The binder covered a largely nonpolar surface of its target, an EthD domain-containing protein from Pseudomonadota, where a helical stretch lies beside a strand. No experimental measurements were used, so all structures and binding effects described here are computational predictions.

Target sequence: MAKLVVLYKKPSNPAAFDAHYASTHAPLAKKIPGLTRYEISTGPVSTPQGESPWHLVAILGFDSVDALKAGLGSPEGRAAAGDLANFAQAGAELLIFDTKDA

Starting design, a 75-residue minibinder: SEELMERYVNFLRNSGFFSDEELEAIEELFRAFLENPEGAEEEFEELLERIGENNEFGGIIFEMFFQAFIEKYKQ

Predicted complex (target, then binder):
């Protein structure tokens, strides 16, 4: 199974970020073909040293790396990416990796 | 618009997937598209191939954002 993890940096207006994410971004991302799991963090994103630079962590699951590539390259994936400009001006880091049962 | 372009380029810069050389070429492509949308297609295909050779996921991310930008520009 493959994962896309999106680490959103703290925005200048967290309330506006959260509102847009819930009303617009998440609905767009749910349409990505091949998406098997979609989770987002709730509340503060912490480290053992306290506060992190991250406002929200999104975790998107796919059956394989190929399925992840196809989903991201789809019209729906492009629509979700295009929406990032509307609310994620502080930026985000992206992590992509394959997984297996430990 | 140039403001929209800046938002997309800044996101790619902060994503962690691209070298400084790749980001410079990406920004040049976005600007070339704003000046001459029809003339930028060949440049896009060449840049996508170059990025994809050594940065497979970067190529996917770059294409996704450039195509998203084109779609918004046409609106």
């Amino acid at each position: 199974m493959a994962k896309l993890v999106v680490l959103y940096k703290k925005p200048s207006n967290p309330a506006a970020f959260d509102a847009h994410y819930a009303s617009t971004h998440a609905p767009l991302a749910k349409k990505i073909p091949g998406l098997t799991r979609y989770e987002i963090s709730t509340g503060p994103v912490s480290t053992p040293q306290g506060e992190s630079p991250w406002h929200l962590v999104a975790i998107l699951g796919f059956d394989s790396v190929d399925a992840l590539k196809a989903g991201l390259g789809s019209p729906e994936g492009r629509a979700a990416a295009g929406d990032l400009a509307n609310f994620a001006q502080a930026g985000a880091e992206l992590l992509i990796f394959d997984t297996k049962d430990a | 618009s140039e403001e929209l372009m800046e938002r997309y380029v800044n996101f790619l810069r902060n994503s962690g997937f691209f070298s400084d050389e790749e980001l410079e070429a990406i920004e040049e492509l976005f600007r070339a598209f704003l000046e001459n949308p029809e003339g930028a297609e060949e440049e896009f295909e060449e840049l996508l191939e170059r990025i994809g050779e050594n940065n497979e996921f970067g190529g996917i991310i770059f294409e996704m954002f450039f195509q998203a930008f084109i779609e918004k520009y046409k609106q």

In the starting model, binder helix 4 lay along the target's helical stretch from Val65 to Leu84, passing the charged Lys69 and Arg78. Binder helix 1 and the following loop reached from target Gly82 and Ala85 across to the strand bearing Ala92, Leu94 and Ile96. Every substitution below was made in the binder.

## Candidate 1: A68S

Binder Ala68, in helix 4, only grazed target Arg78 and Gly82. The A68S variant was predicted to bind about as well as the starting design and was not kept. The serine hydrogen-bonded to the Gly82 backbone, while binder Tyr8 lost its bond and packing there, so one interaction may simply have replaced another.

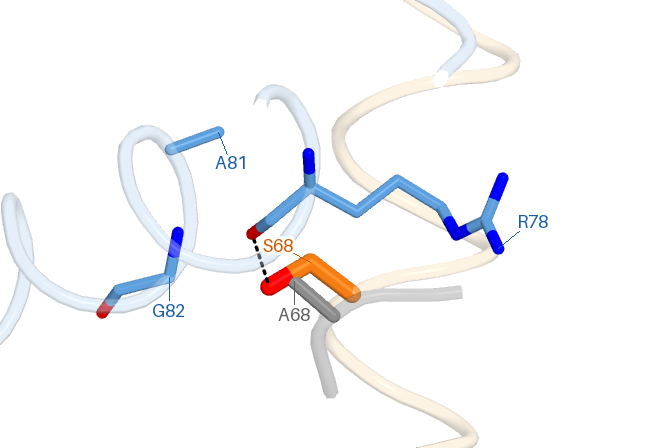
A68S is shown with the old side chain in gray, the new one in orange, and target Arg78, Ala81 and Gly82 in blue. Throughout, dashed lines are the polar contacts of just the one model drawn; the text follows the consensus of the predictions, so the two can differ.

## Candidate 2: F57Q

Binder Phe57, in helix 4, rested against target Val65, Lys69 and Ile96. With F57Q, binding was expected to be worse, and phenylalanine stayed. The variant could not be placed reliably on the target, but a polar amide is plausibly a poor substitute for a ring among these hydrocarbon groups.

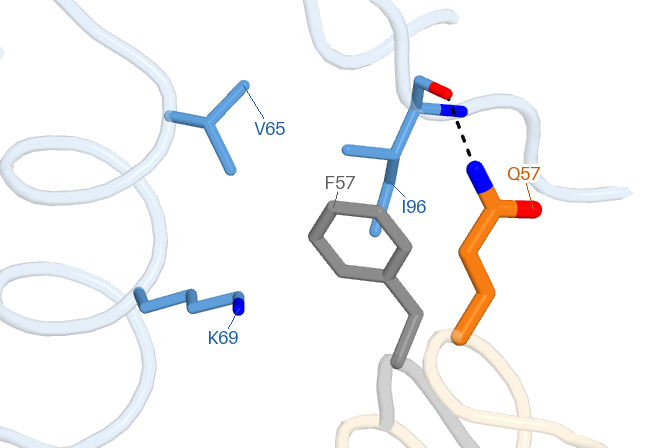
F57Q is shown with target Val65, Lys69 and Ile96.

## Candidate 3: F65V

Further along helix 4, binder Phe65 met target Ala81 and Leu84. F65V loosened the binder's predicted hold and was dropped. No dependable model of the complex emerged. Valine may be too short to reach this nonpolar patch, and its branched shape is also less suited to a helix.

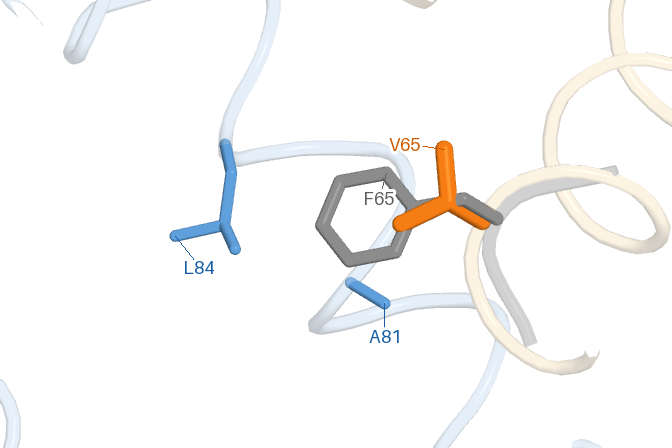
F65V is shown with target Ala81 and Leu84.

## Candidate 4: F17V

Binder Phe17, in the loop after helix 1, covered target Leu94 and Ile96. Computed affinity for F17V was about that of the starting design, which remained the best design so far. Valine only brushed Leu94, and binder Arg7 lost its packing against target Ala85, suggesting that neither this packing nor the ring's reach was essential.

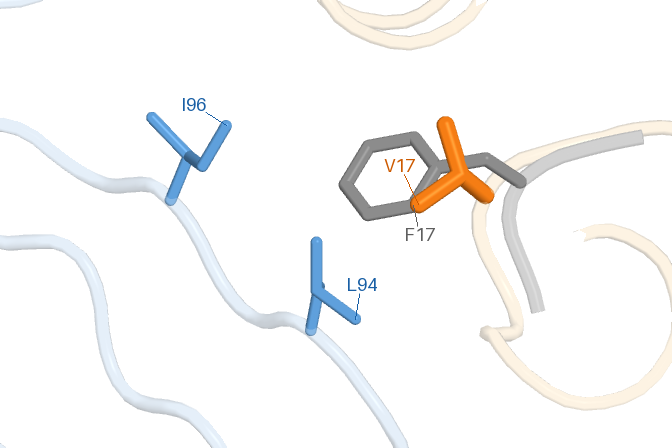
F17V is shown with target Leu94 and Ile96.

## Candidate 5: F11P

Binder Phe11, in helix 1, sat among target Leu84, Gly91, Ala92 and Leu94. The F11P variant was predicted to bind worse and was discarded. Its position on the target was uncertain. Proline lacks the backbone NH that a helix uses for hydrogen bonding, so it may have distorted helix 1 as well as removing nonpolar bulk.

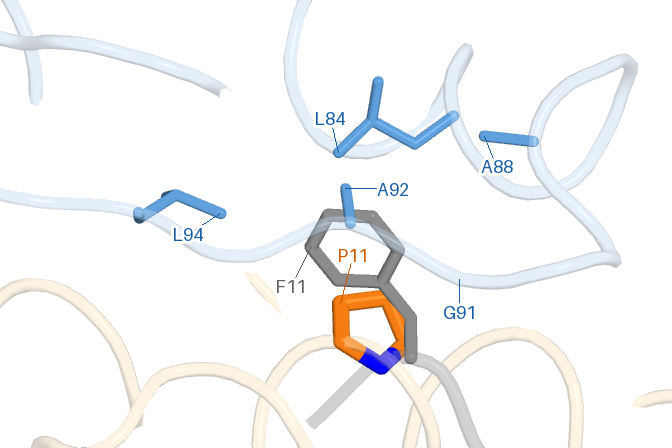
F11P is shown with target Leu84, Ala88, Gly91, Ala92 and Leu94.

## Candidate 6: A68I

A68I put a larger, branched side chain at the helix 4 site where alanine lightly touched target Arg78 and Gly82. Weaker binding was expected for this variant, so alanine remained. There was no trustworthy arrangement to inspect, but the tolerance of serine suggests that this site has room only for small residues.

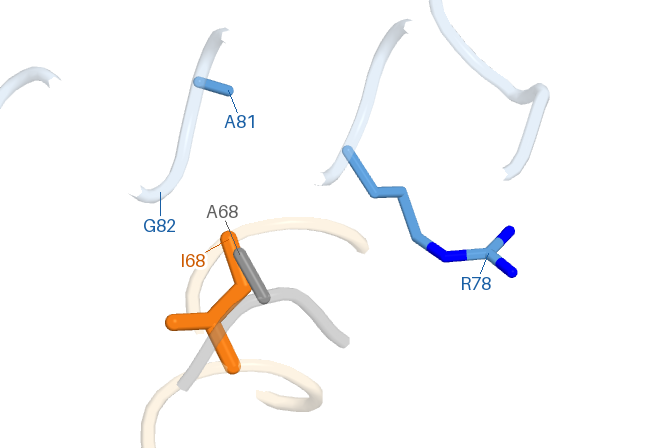
A68I is shown with target Arg78, Ala81 and Gly82.

## Candidate 7: Y8F

Binder Tyr8, in helix 1, lay against target Gly82 and Ala85 and hydrogen-bonded to the Gly82 backbone. Y8F made the predicted hold far tighter, and this variant became the best design so far. Phenylalanine kept both packing contacts without the hydrogen bond. The contacts alone did not explain so large a gain, though the hydroxyl may have cost more to strip of water than its bond repaid.

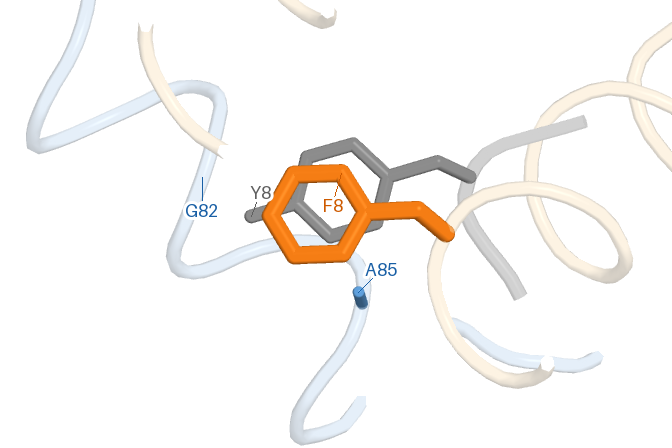
Y8F is shown with target Gly82 and Ala85.

## Candidate 8: N14S

Binder Asn14, late in helix 1, hydrogen-bonded through its backbone to target Lys9 and also bonded to the backbone of target Gln89. Computed affinity improved with N14S, which was carried forward alongside Y8F.

Serine lay against target Gly91 and hydrogen-bonded to the Ala92 backbone. Binder Ser15 gained a backbone-to-backbone bond with Ala92 and packing against Leu94, while binder Arg7 reached Gln89. The shorter side chain may have let this end of the helix settle against the target strand.

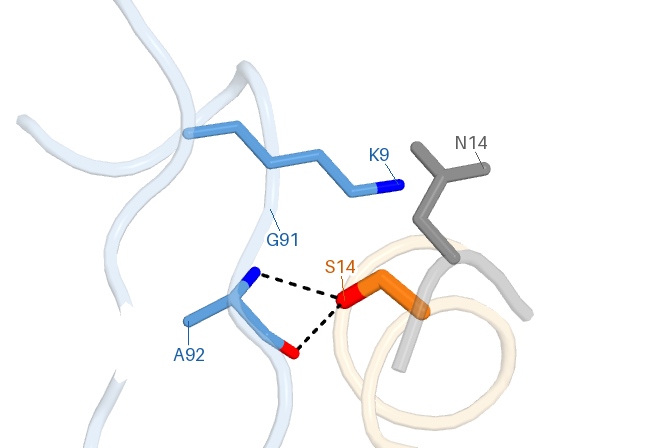
N14S is shown with target Lys9, Gly91 and Ala92, with the old binder laid onto the new pose.

## Candidate 9: M64Q

Binder Met64, in helix 4, contacted target Leu72, Gly77, Arg78 and Ala81. The M64Q variant was predicted to bind better, making Y8F+N14S+M64Q the best design so far.

Glutamine hydrogen-bonded to target Arg78 and to the backbone of Leu72, Gly73 and Ser74, while resting against Leu72, Gly73 and Arg78. A target helix gives way to a short loop here, which probably leaves backbone groups free to pair with an amide. That apparently outweighed the loss of packing between binder Ile61 and target Leu94, and between binder Ala68 and target Ala81.

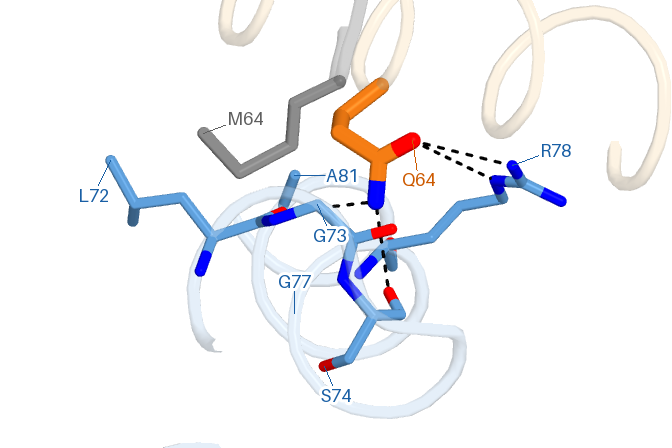
M64Q is shown with target Leu72, Gly73, Ser74, Gly77, Arg78 and Ala81.

## Candidate 10: K72R

Binder Lys72, near the end of helix 4, leaned on target Gly82. The K72R variant was expected to bind about as well as the best design so far and was not adopted. Arginine hydrogen-bonded to the Gly82 backbone and to target Asn86, but competition from water may have left these bonds with little net value.

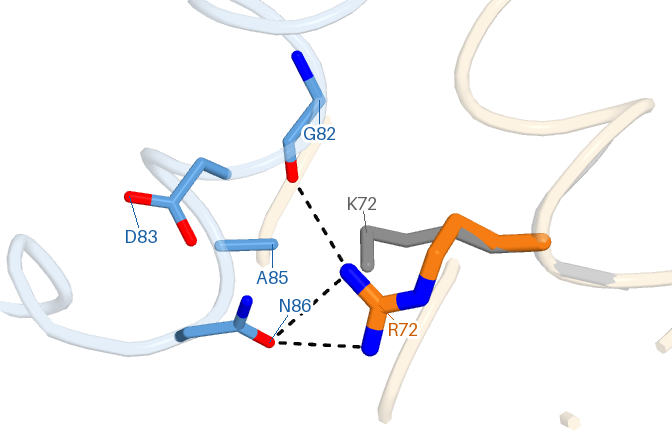
K72R is shown with target Gly82, Asp83, Ala85 and Asn86.

## Candidate 11: E56P

Binder Glu56, in helix 4, lay against target Lys69 and formed a salt bridge with it. E56P left the modelled hold far looser and was rejected. The variant had no reliable placement. Proline both removes the negative charge and can disrupt a helix, and this candidate could not separate the two effects.

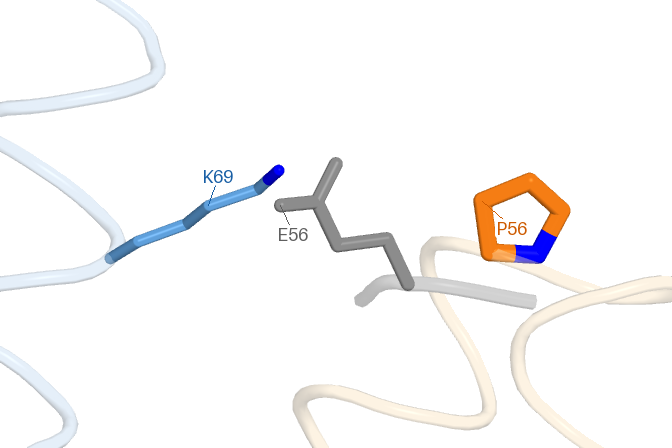
E56P is shown with target Lys69.

## Candidate 12: S14K

Binder Ser14, in helix 1, touched target Gly91 and bonded to the Ala92 backbone. Predicted affinity for S14K showed no real departure from the best design so far, so serine stayed.

Lysine contacted target Ala90 and bonded through its backbone to target Lys9. Binder Ser15 exchanged its backbone bond to Ala92 for a side-chain one, binder Gly16 gained a backbone bond to Ala92, and binder Arg7 lost its bond to Ala85 and its contact with Gln89. Neighboring residues thus seemed able to maintain the attachment to the strand in another way.

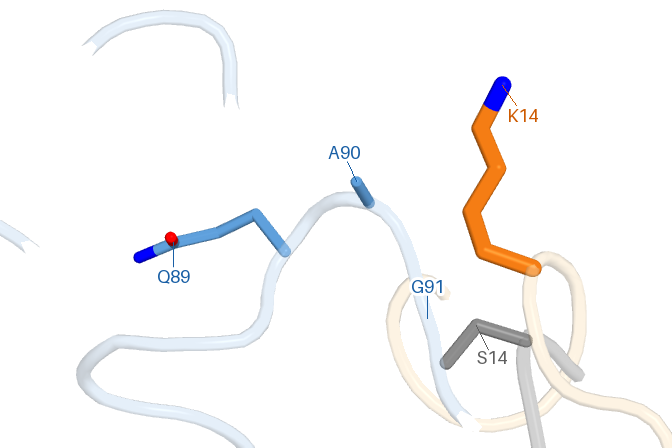
S14K is shown with target Gln89, Ala90 and Gly91, with the old binder laid onto the new pose.

## Candidate 13: K72Q

K72Q replaced the helix 4 lysine that touched target Gly82 with an uncharged amide. The variant was predicted to bind about equally well and was not kept. Glutamine hydrogen-bonded to the Gly82 backbone. With lysine, arginine and glutamine faring alike, positive charge here appeared to matter little.

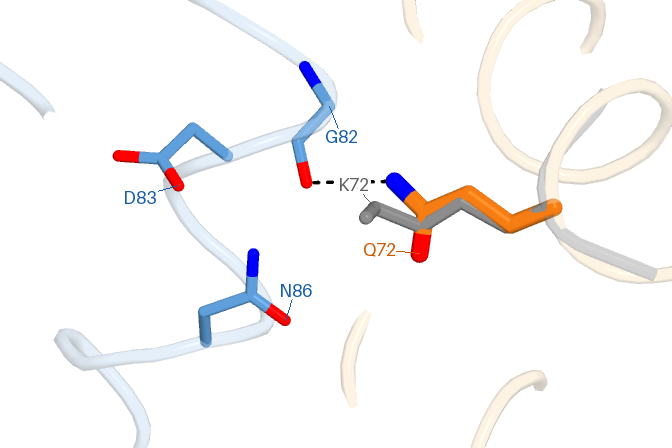
K72Q is shown with target Gly82, Asp83 and Asn86.

## Candidate 14: S15Q

Binder Ser15, at the end of helix 1, made backbone-to-backbone hydrogen bonds with target Ala92 and Leu94 and nestled against Leu94. The S15Q variant was expected to bind far worse and was set aside.

Glutamine contacted target Gly91 and Ala92 and bonded to the Ala92 backbone, but this residue's main-chain pairing was gone. Binder Arg7 lost its bond to Ala85 and contact with Gln89, and binder Phe11 traded Gly91 for Ala85. The longer side chain probably kept the two backbones apart.

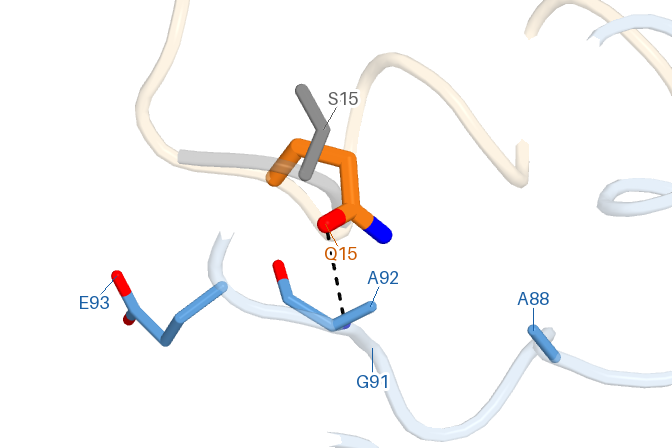
S15Q is shown with target Ala88, Gly91, Ala92 and Glu93, with the old binder laid onto the new pose.

## Candidate 15: F11L

In the best design so far, Phe11 of binder helix 1 touched target Leu84, Ala88, Gly91, Ala92 and Leu94. F11L tightened the predicted hold and was carried forward. Leucine contacted only Leu84 and Ala85, while binder Ile61 regained its packing against Leu94. Unlike proline, leucine suits a helix, and its smaller size relative to phenylalanine may have let the surrounding side chains fit better.

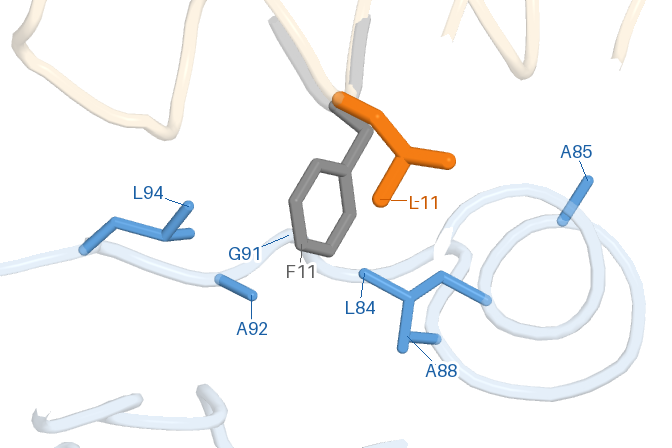
F11L is shown with target Leu84, Ala85, Ala88, Gly91, Ala92 and Leu94.

## Candidate 16: F17I

The binder's loop residue Phe17 still lay over target Leu94 and Ile96. Computed affinity was about unchanged by F17I, and phenylalanine was retained. Isoleucine made only glancing contact with Leu94, while binder Leu11 picked up target Ala88 and binder Ser15 settled against Leu94. As with valine, the result suggested that an aromatic ring was optional here.

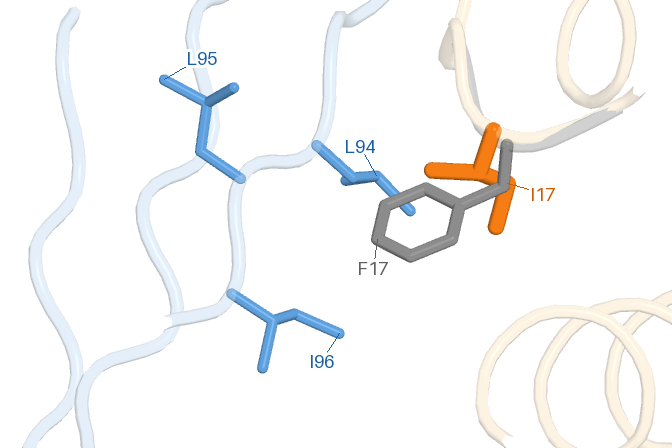
F17I is shown with target Leu94, Leu95 and Ile96.

## The resulting design and the target's preferences

The best design overall was Y8F+F11L+N14S+M64Q. It was predicted to bind far better than the starting design, and its interface was modelled with confidence.

Final sequence: SEELMERFVNLLRSSGFFSDEELEAIEELFRAFLENPEGAEEEFEELLERIGENNEFGGIIFEQFFQAFIEKYKQ

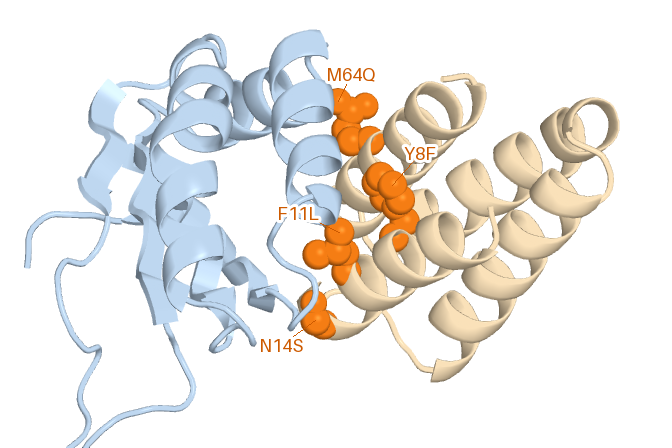
The whole final complex is shown with the target in pale blue, the binder in pale orange, and the side chains that differ from the start as orange spheres.

On binder helix 1, the predictions favored nonpolar side chains facing target Gly82, Leu84 and Ala85: phenylalanine over tyrosine at position 8, and leucine over phenylalanine at 11. They also favored close hydrogen bonding to the target strand at Ala92 and Leu94, with a small serine at binder position 15 and serine at 14, where lysine did about as well.

On binder helix 4, they favored phenylalanine at 57 and 65 over the nonpolar patches, and glutamine at 64 to meet target Arg78 and the backbone from Leu72 to Ser74. Binder Glu56 opposite target Lys69 looked worth preserving, although only proline was tried in its place. Binder positions 17 and 72 tolerated the nonpolar and polar alternatives tried there, respectively.

The predictions argued against proline at binder helix positions 11 and 56, added bulk at 15 or 68, and a polar replacement at 57 or a short one at 65. Extra hydrogen bonds were not enough in themselves: those accompanying predicted gains lay along the target strand and at the break between its helices.